# A nanobody at the surface of a Cro/CI regulator

We start with a nanobody modelled against a Cro/CI family transcriptional regulator from Chromobacteriaceae.

Here is the target: MDDKDIIENLGGVKRVSTVCGISPSAVSQWKASNSIPRGWKMFFLAAFPAECGLPAAPDFRSGLTITPPTHAPTT

And here is the starting design: QVQLVETGGGLVQPGGSLRLSCAASGFDINGYIMGWARQVPGKGLEWVSYITKNGLIVYQDSVKGRFTISRDNAKSTVYLQMNSLKPEDTAVYYCATVLDDRNYYDSSFSWGQGTQVTVSS

Co-folded model of the target and the binder:
């Protein structure tokens, strides 16, 4: 399932922006680029798995890893 | 450095209560979505509740009316008050946030090490 399809399944740009408190322009850019940022995609997978095309409770160990965030100081 | 540290887990009997705390450092929690997710071993990650930066609070249906999320921006802390606990609430509970850039081109889903909640008679 493409990332833009996830946004439509969540109810479109306006609904995603309202329900999750995200800028409408940001959601529109994600849809246009077919690329949801990884952090927000993990949130959507956890919060709205059916809209992402998954069973109601995705197993992060199967496709996503529960790891501490990498906050490398080398930027 | 961004850090989330969960505390307050433990062993409790059915019908009991626990209060989880998430101490955040390295960022202003007021500007980001904050929430709780849980994972039962052998099962997938399940969101529990979140507060958006605009103040909207959302609960998973199975915990609505039993759990209460709150935050204290002065203490940089998010809480989850869990009442009327059931064996099915047994999980590792993680405090989580999405740290995004100002242009929303990049983001990371950050969480702590988790705190174990066990509800067993």
């Amino acid at each position: 399932m493409d990332d833009k399809d996830i946004i439509e399944n969540l109810g479109g740009v306006k609904r995603v922006s309202t329900v999750c408190g995200i800028s409408p322009s940001a959601v529109s850019q994600w849809k246009a680029s077919n690329s949801i940022p990884r952090g927000w995609k993990m949130f959507f997978l956890a919060a709205f798995p059916a809209e992402c095309g998954l069973p109601a409770a995705p197993d992060f160990r199967s496709g996503l890893t529960i790891t501490p965030p990498t906050h490398a100081p080398t930027t | 450095q961004v850090q989330l540290v969960e505390t307050g887990g433990g062993l409790v009997q059915p019908g009991g209560s626990l209060r989880l705390s998430c101490a955040a450092s390295g960022f202003d929690i007021n500007g980001y979505i904050m929430g709780w997710a849980r994972q039962v071993p052998g099962k997938g990650l399940e969101w529990v509740s979140y507060i958006t930066k605009n103040g909207l609070i959302v609960y998973q249906d199975s915990v609505k009316g039993r759990f209460t999320i709150s935050r204290d921006n002065a203490k940089s802390t998010v809480y989850l008050q869990m009442n009327s606990l059931k064996p099915e609430d047994t999980a590792v509970y993680y405090c989580a946030t999405v740290l995004d850039d100002r242009n929303y081109y990049d983001s990371s889903f950050s969480w702590g090490q988790g705190t174990q909640v066990t509800v067993s008679s």

Numbering runs sequentially along each chain, with no antibody scheme. All structures are computed, and each outcome is a prediction from a modelled interface score, never a measurement.

The nanobody sits over a helix carrying the target's G39, W40, M42 and F43. Binder I33, Y50, V98 and F109 gather around target F43. In CDR3, D100 hydrogen-bonds to target W40, S107 bonds to the backbone of target G39, and Y104 reaches target W30. In CDR2, T52 rests against target C20 and G21. The framework joins in too, with W47 against target A46 and A47, and L45 against target F60.

Each trial mutates the binder and is compared with the parent sequence, the best design up to that point.

## CDR2 and the base of CDR3

We begin with N54H and S110V, and predicted affinity is lower. N54 only grazes target G21 in the parent, and S110 has no regular partner. The variant cannot be placed reliably, so contacts don't explain the loss, and we keep the starting design.

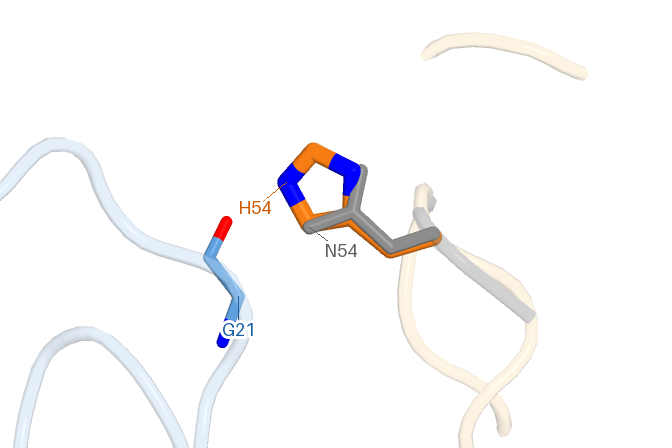
N54H near target G21, with the variant laid onto the earlier pose, the old side chain in gray, the new in orange and target residues in blue. The close-ups each come from a single predicted structure, whose polar contacts are dashed; the text follows the consensus of the predictions, so the two can differ.

Next comes L99A alone, and the modelled interaction gets weaker. L99 makes no lasting contact with the target, yet with alanine the pose becomes uncertain. Perhaps this side chain helps shape CDR3, though that is only an inference. Leucine stays.

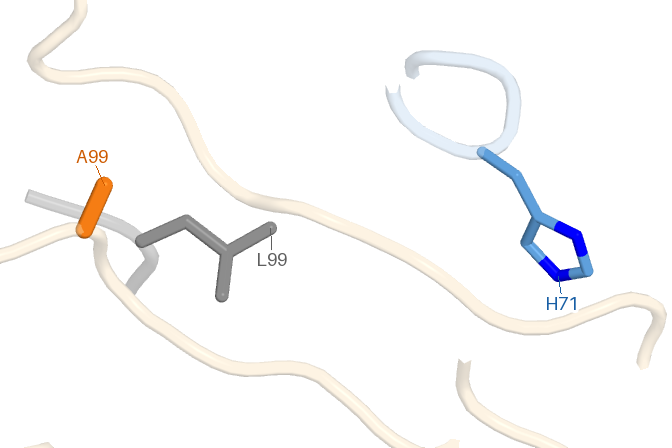
L99A, shown with target H71.

The third trial, T52N, is expected to be a stronger binder. Where threonine lies against target C20 and G21, asparagine hydrogen-bonds to the backbone of target T18 and V19. Its amide reaches farther than threonine's hydroxyl and plausibly suits the backbone groups exposed at the end of this helix. The pose shifts, bringing binder Y50 against target V19, and W111 against target F60 and R61. This becomes the parent sequence.

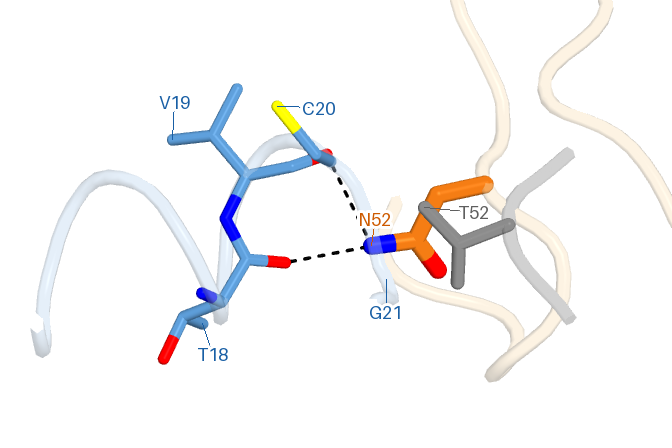
T52N beside target T18, V19, C20 and G21.

Now we pair N52S with V98I, and predicted affinity is much lower. No dependable pose emerges. Serine may be too short for asparagine's backbone bonds, and isoleucine may crowd the space that valine fills against target G39, W40 and F43. We can't separate the two, and neither is kept.

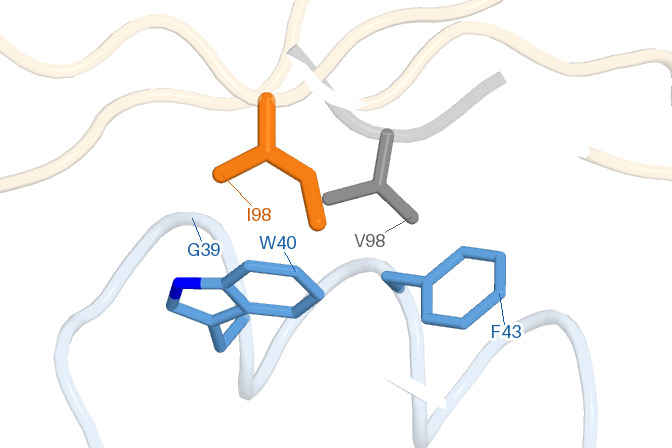
V98I with target G39, W40 and F43.

## Around the target's W30, W40 and F43

Together, G31K, I33L and Y105Q are predicted to boost binding. Position 31 stays clear of the target, and leucine at 33 keeps isoleucine's nonpolar contact with target W40 and F43. Q105 hydrogen-bonds to target Q29, where tyrosine had no steady partner. As the pose moves, binder Y104 gains contact with target I22 and a backbone bond to target W30, while W111 leaves target R61. The new bonds may help, but the credit is shared, and all three mutations carry forward.

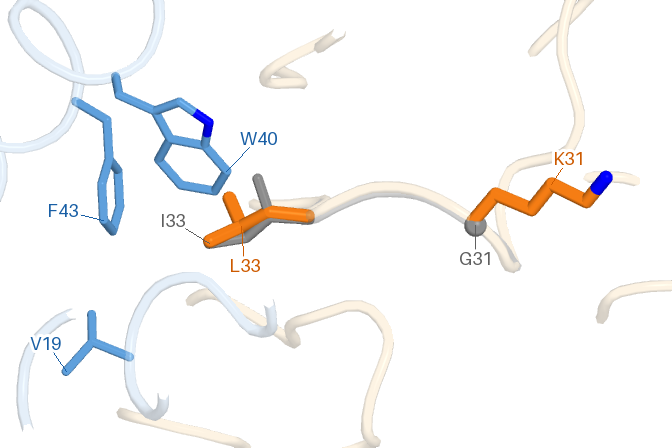
I33L and G31K with target V19, W40 and F43, the old binder laid onto the new pose.

With D100S, Y104D and F109L, predicted affinity is about the same. The pose shifts, and S100 gives up aspartate's hydrogen bond to target W40, now only brushing it. D104 loses target A26 but keeps target I22 and the backbone bond to W30, which needs no aromatic ring. L109 meets target M42 as phenylalanine does. Either these losses matter little or the changes offset each other. The parent stands.

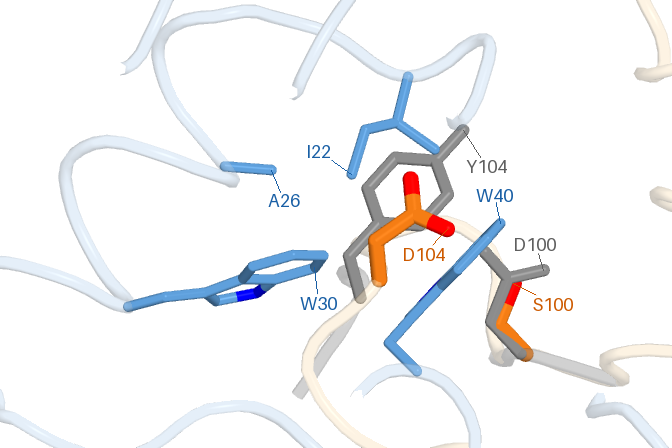
Y104D and D100S with target I22, A26, W30 and W40, the old binder laid onto the new pose.

The combination of L33S and S108R is inferior by the score. Leucine covers target W40 and F43, whereas small, polar serine just skims target C20 and W40. Position 108 grazes target G39 either way. Binder W47 also loses target F43, and new contacts, including its bond to the backbone of target A47, don't compensate. Poorer nonpolar cover of the rings is a likely cause, though it isn't isolated. We drop both.

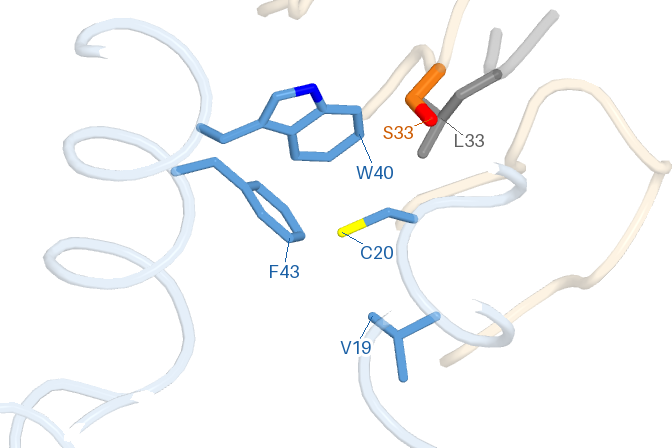
L33S among target V19, C20, W40 and F43.

We return to D100S, Y104D and F109L, adding D106S, and the modelled interaction is essentially unchanged. Again the side-chain bond to target W40 goes, while the backbone bond to target W30 and the contact with target M42 survive. Position 106 is at the fringe of target P37 with either residue, and binder Q105 settles against target Q29. The parent is retained.

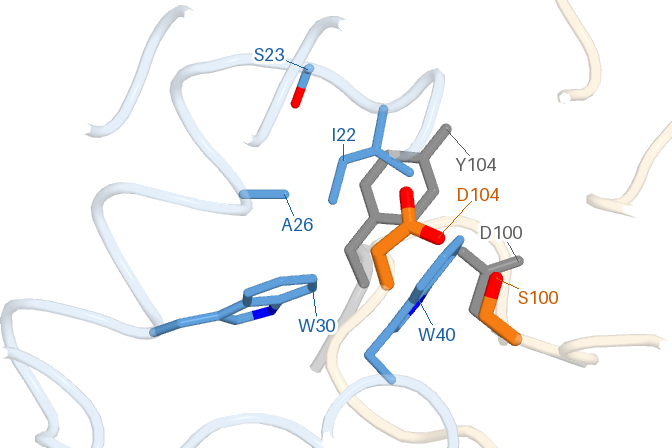
Y104D and D100S with target I22, S23, A26, W30 and W40.

A variant carrying Y50M, V98L, Y104R and S107T is expected to be a far weaker binder. All four sites touch the target in the parent: Y50 at V19 and F43, V98 at G39, W40 and F43, Y104 at I22, A26 and W30, and S107 at the backbone of G39 and W40. Larger residues at 98 and 107 might crowd that helix, but without a trustworthy pose we can't assign blame. None is kept.

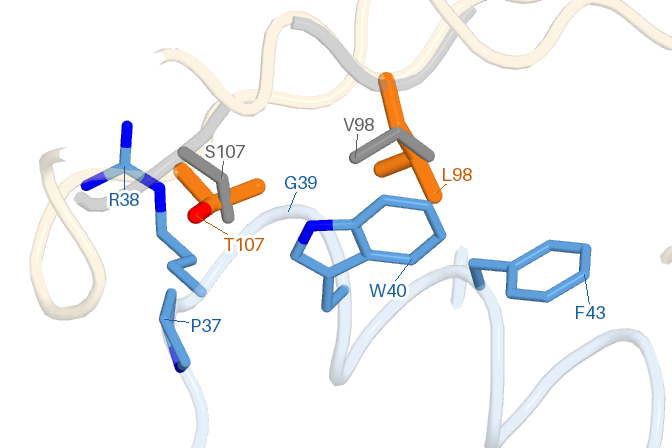
S107T and V98L with target P37, R38, G39, W40 and F43, the variant laid onto the earlier pose.

## The CDR2 face and the CDR3 loop

For K53R, L56Y, Y104G and F109L, the modelled interaction gets stronger. R53 keeps lysine's contact with target G21 and adds a hydrogen bond to its backbone, a natural job for arginine's many donors. The broader Y56 covers target V19 as well as T18. G104 retains only glancing contacts, and L109 still meets target M42. Elsewhere, binder Y50 gains target F48 and V98 loses target G39. The CDR2 gains are a plausible explanation, and all four mutations enter the parent sequence.

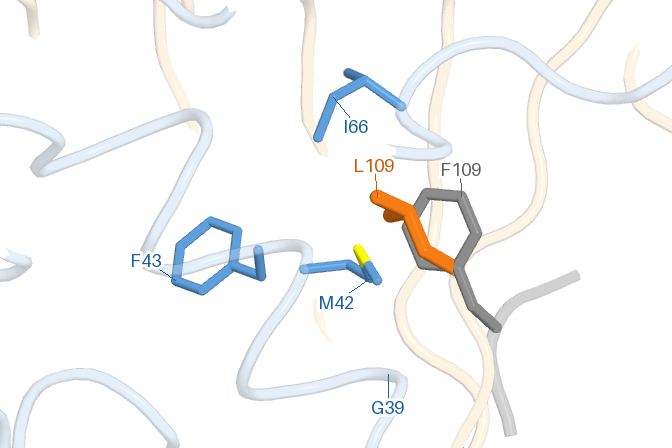
F109L with target G39, M42, F43 and I66.

Then we make L99T and D101A, and predicted affinity is higher. Neither position has a steady contact before or after, although binder S107 now nestles against target W40. The effect may be indirect, through the shape or charge of the loop. Recalling L99A, we can say that leucine is replaceable here, but not that any substitute will do. Both mutations are adopted.

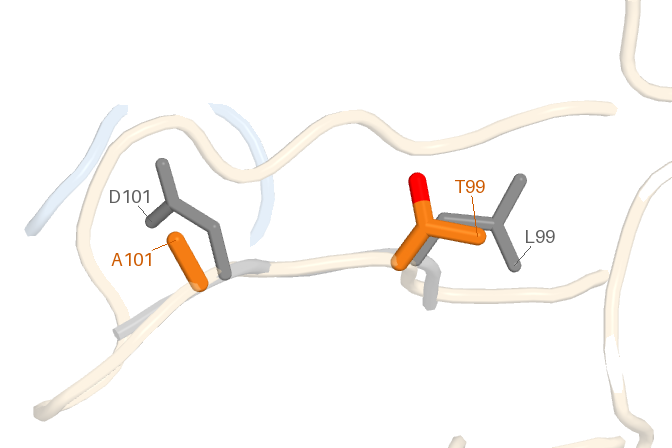
L99T and D101A, with no target residue close enough to be drawn.

The pair Y50L and V58D is superior by the score. Tyrosine lies against target V19, F43 and F48, while leucine only lightly meets V19 and F43. V58 has no regular partner, but D58 forms a salt bridge with target R15. Binder W111 picks up target F60, and Y94 loses target P68. The charge pairing probably helps, although neither mutation is tested alone. This is our new parent.

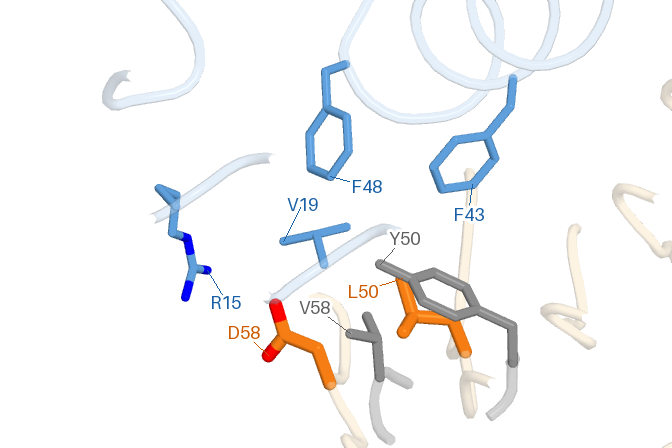
Y50L and V58D with target R15, V19, F43 and F48.

## At the target's G21 and G39

N54R with S107R is predicted to diminish binding sharply. R54 improves on asparagine's faint contact, bonding to the backbone of target G21 and touching target I22. But R107 loses all of serine's steady contacts, including the bonds to target G39 and W40. The pose shifts, binder W47 trades target F43 and A46 for F48, and D100 loses its bond to target W40. Arginine may simply not fit where serine sits. We keep the parent.

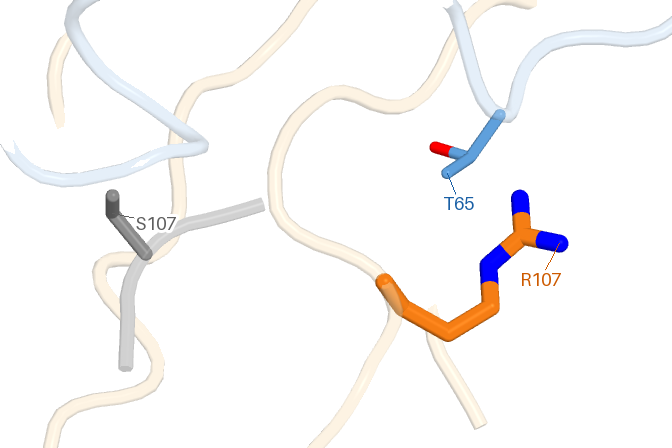
S107R with target T65, the old binder laid onto the new pose.

With S107I and S108G, the modelled interaction gets much weaker. Isoleucine is branched and has no hydroxyl; it merely brushes target G39 and A72, and serine's bonds are gone. Position 108 remains marginal. In the shifted pose, binder D100 leaves target W40 and W47 leaves target A46, despite gains elsewhere. Suspicion again falls on 107, and both mutations are discarded.

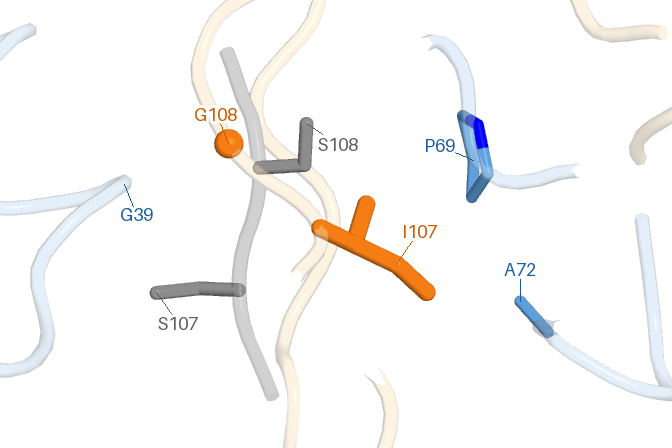
S107I and S108G with target G39, P69 and A72, the old binder laid onto the new pose.

Combining Y56L with S107R gives far lower predicted affinity. In the parent, Y56 hydrogen-bonds to target R15 and covers target T18 and V19. Leucine cannot make that side-chain bond, and arginine again replaces the serine at target G39 and W40. The variant has no reliable pose, so either mutation could be responsible. The parent stays.

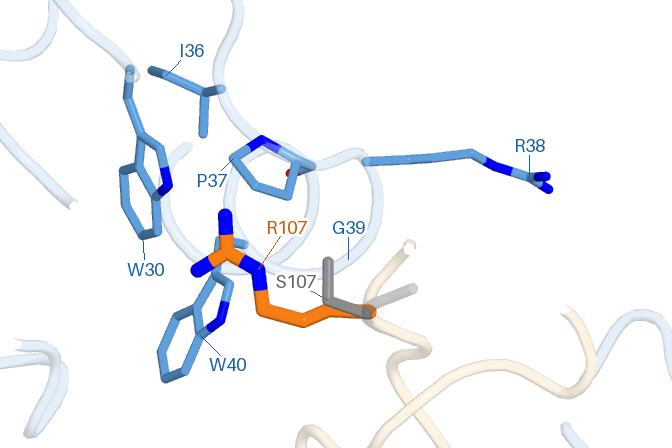
S107R with target W30, I36, P37, R38, G39 and W40, the variant laid onto the earlier pose.

On its own, R53V is expected to make a much weaker binder. Valine still touches target G21 but cannot supply arginine's hydrogen bond to that backbone. Binder L50 gains contact with target F43, while D100 loses hold of target W40. The single mutation lets us blame this position, and a long polar side chain here may help steady the wider interface. Arginine stays.

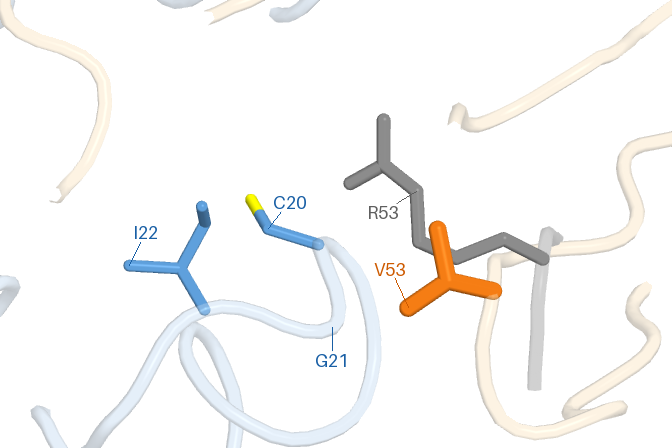
R53V beside target C20, G21 and I22.

## The whole interface

The best design overall comes from trial 12. It is far superior to the start by the score, and its interface is predicted with confidence.

Its sequence is: QVQLVETGGGLVQPGGSLRLSCAASGFDINKYLMGWARQVPGKGLEWVSLINRNGYIDYQDSVKGRFTISRDNAKSTVYLQMNSLKPEDTAVYYCATVTDARNGQDSSLSWGQGTQVTVSS

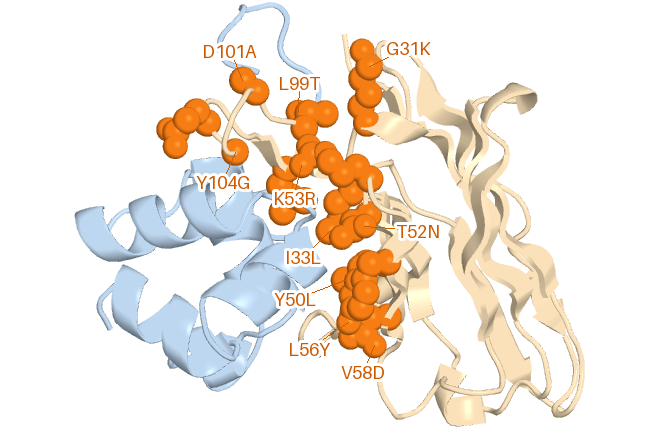
The final complex, with the target in pale blue, the binder in pale orange and side chains that differ from the start as orange spheres.

So what does this target want? The predictions favor nonpolar cover for its W40, M42 and F43, supplied by binder L33, V98 and L109. Framework L45, W47 and W111 extend that cover toward target A46, A47, F60 and I66, while binder Q39 and Y94 hydrogen-bond to target D59 and R61.

In CDR2, they favor polar side chains with enough reach: N52 for the backbone of target T18 and V19, and R53 for that of target G21. These two have support from single mutations. Target R15 is met by acidic D58 and hydrogen-bonding Y56, each introduced alongside other changes.

In CDR3, they favor small, hydroxyl-bearing S107 against target G39 and W40. Every replacement is predicted to bind far more weakly, though always with other mutations present. Binder D100's bond to target W40 looks more negotiable, and so does the ring at 104; in the final design, N103 makes the backbone bond to target W30.

On these predictions, avoid bulk at 107 and valine at 53, and be wary of serine at 33 or 52 and of enlarging V98. Change 99 with care too, since a residue can matter without steadily touching the target.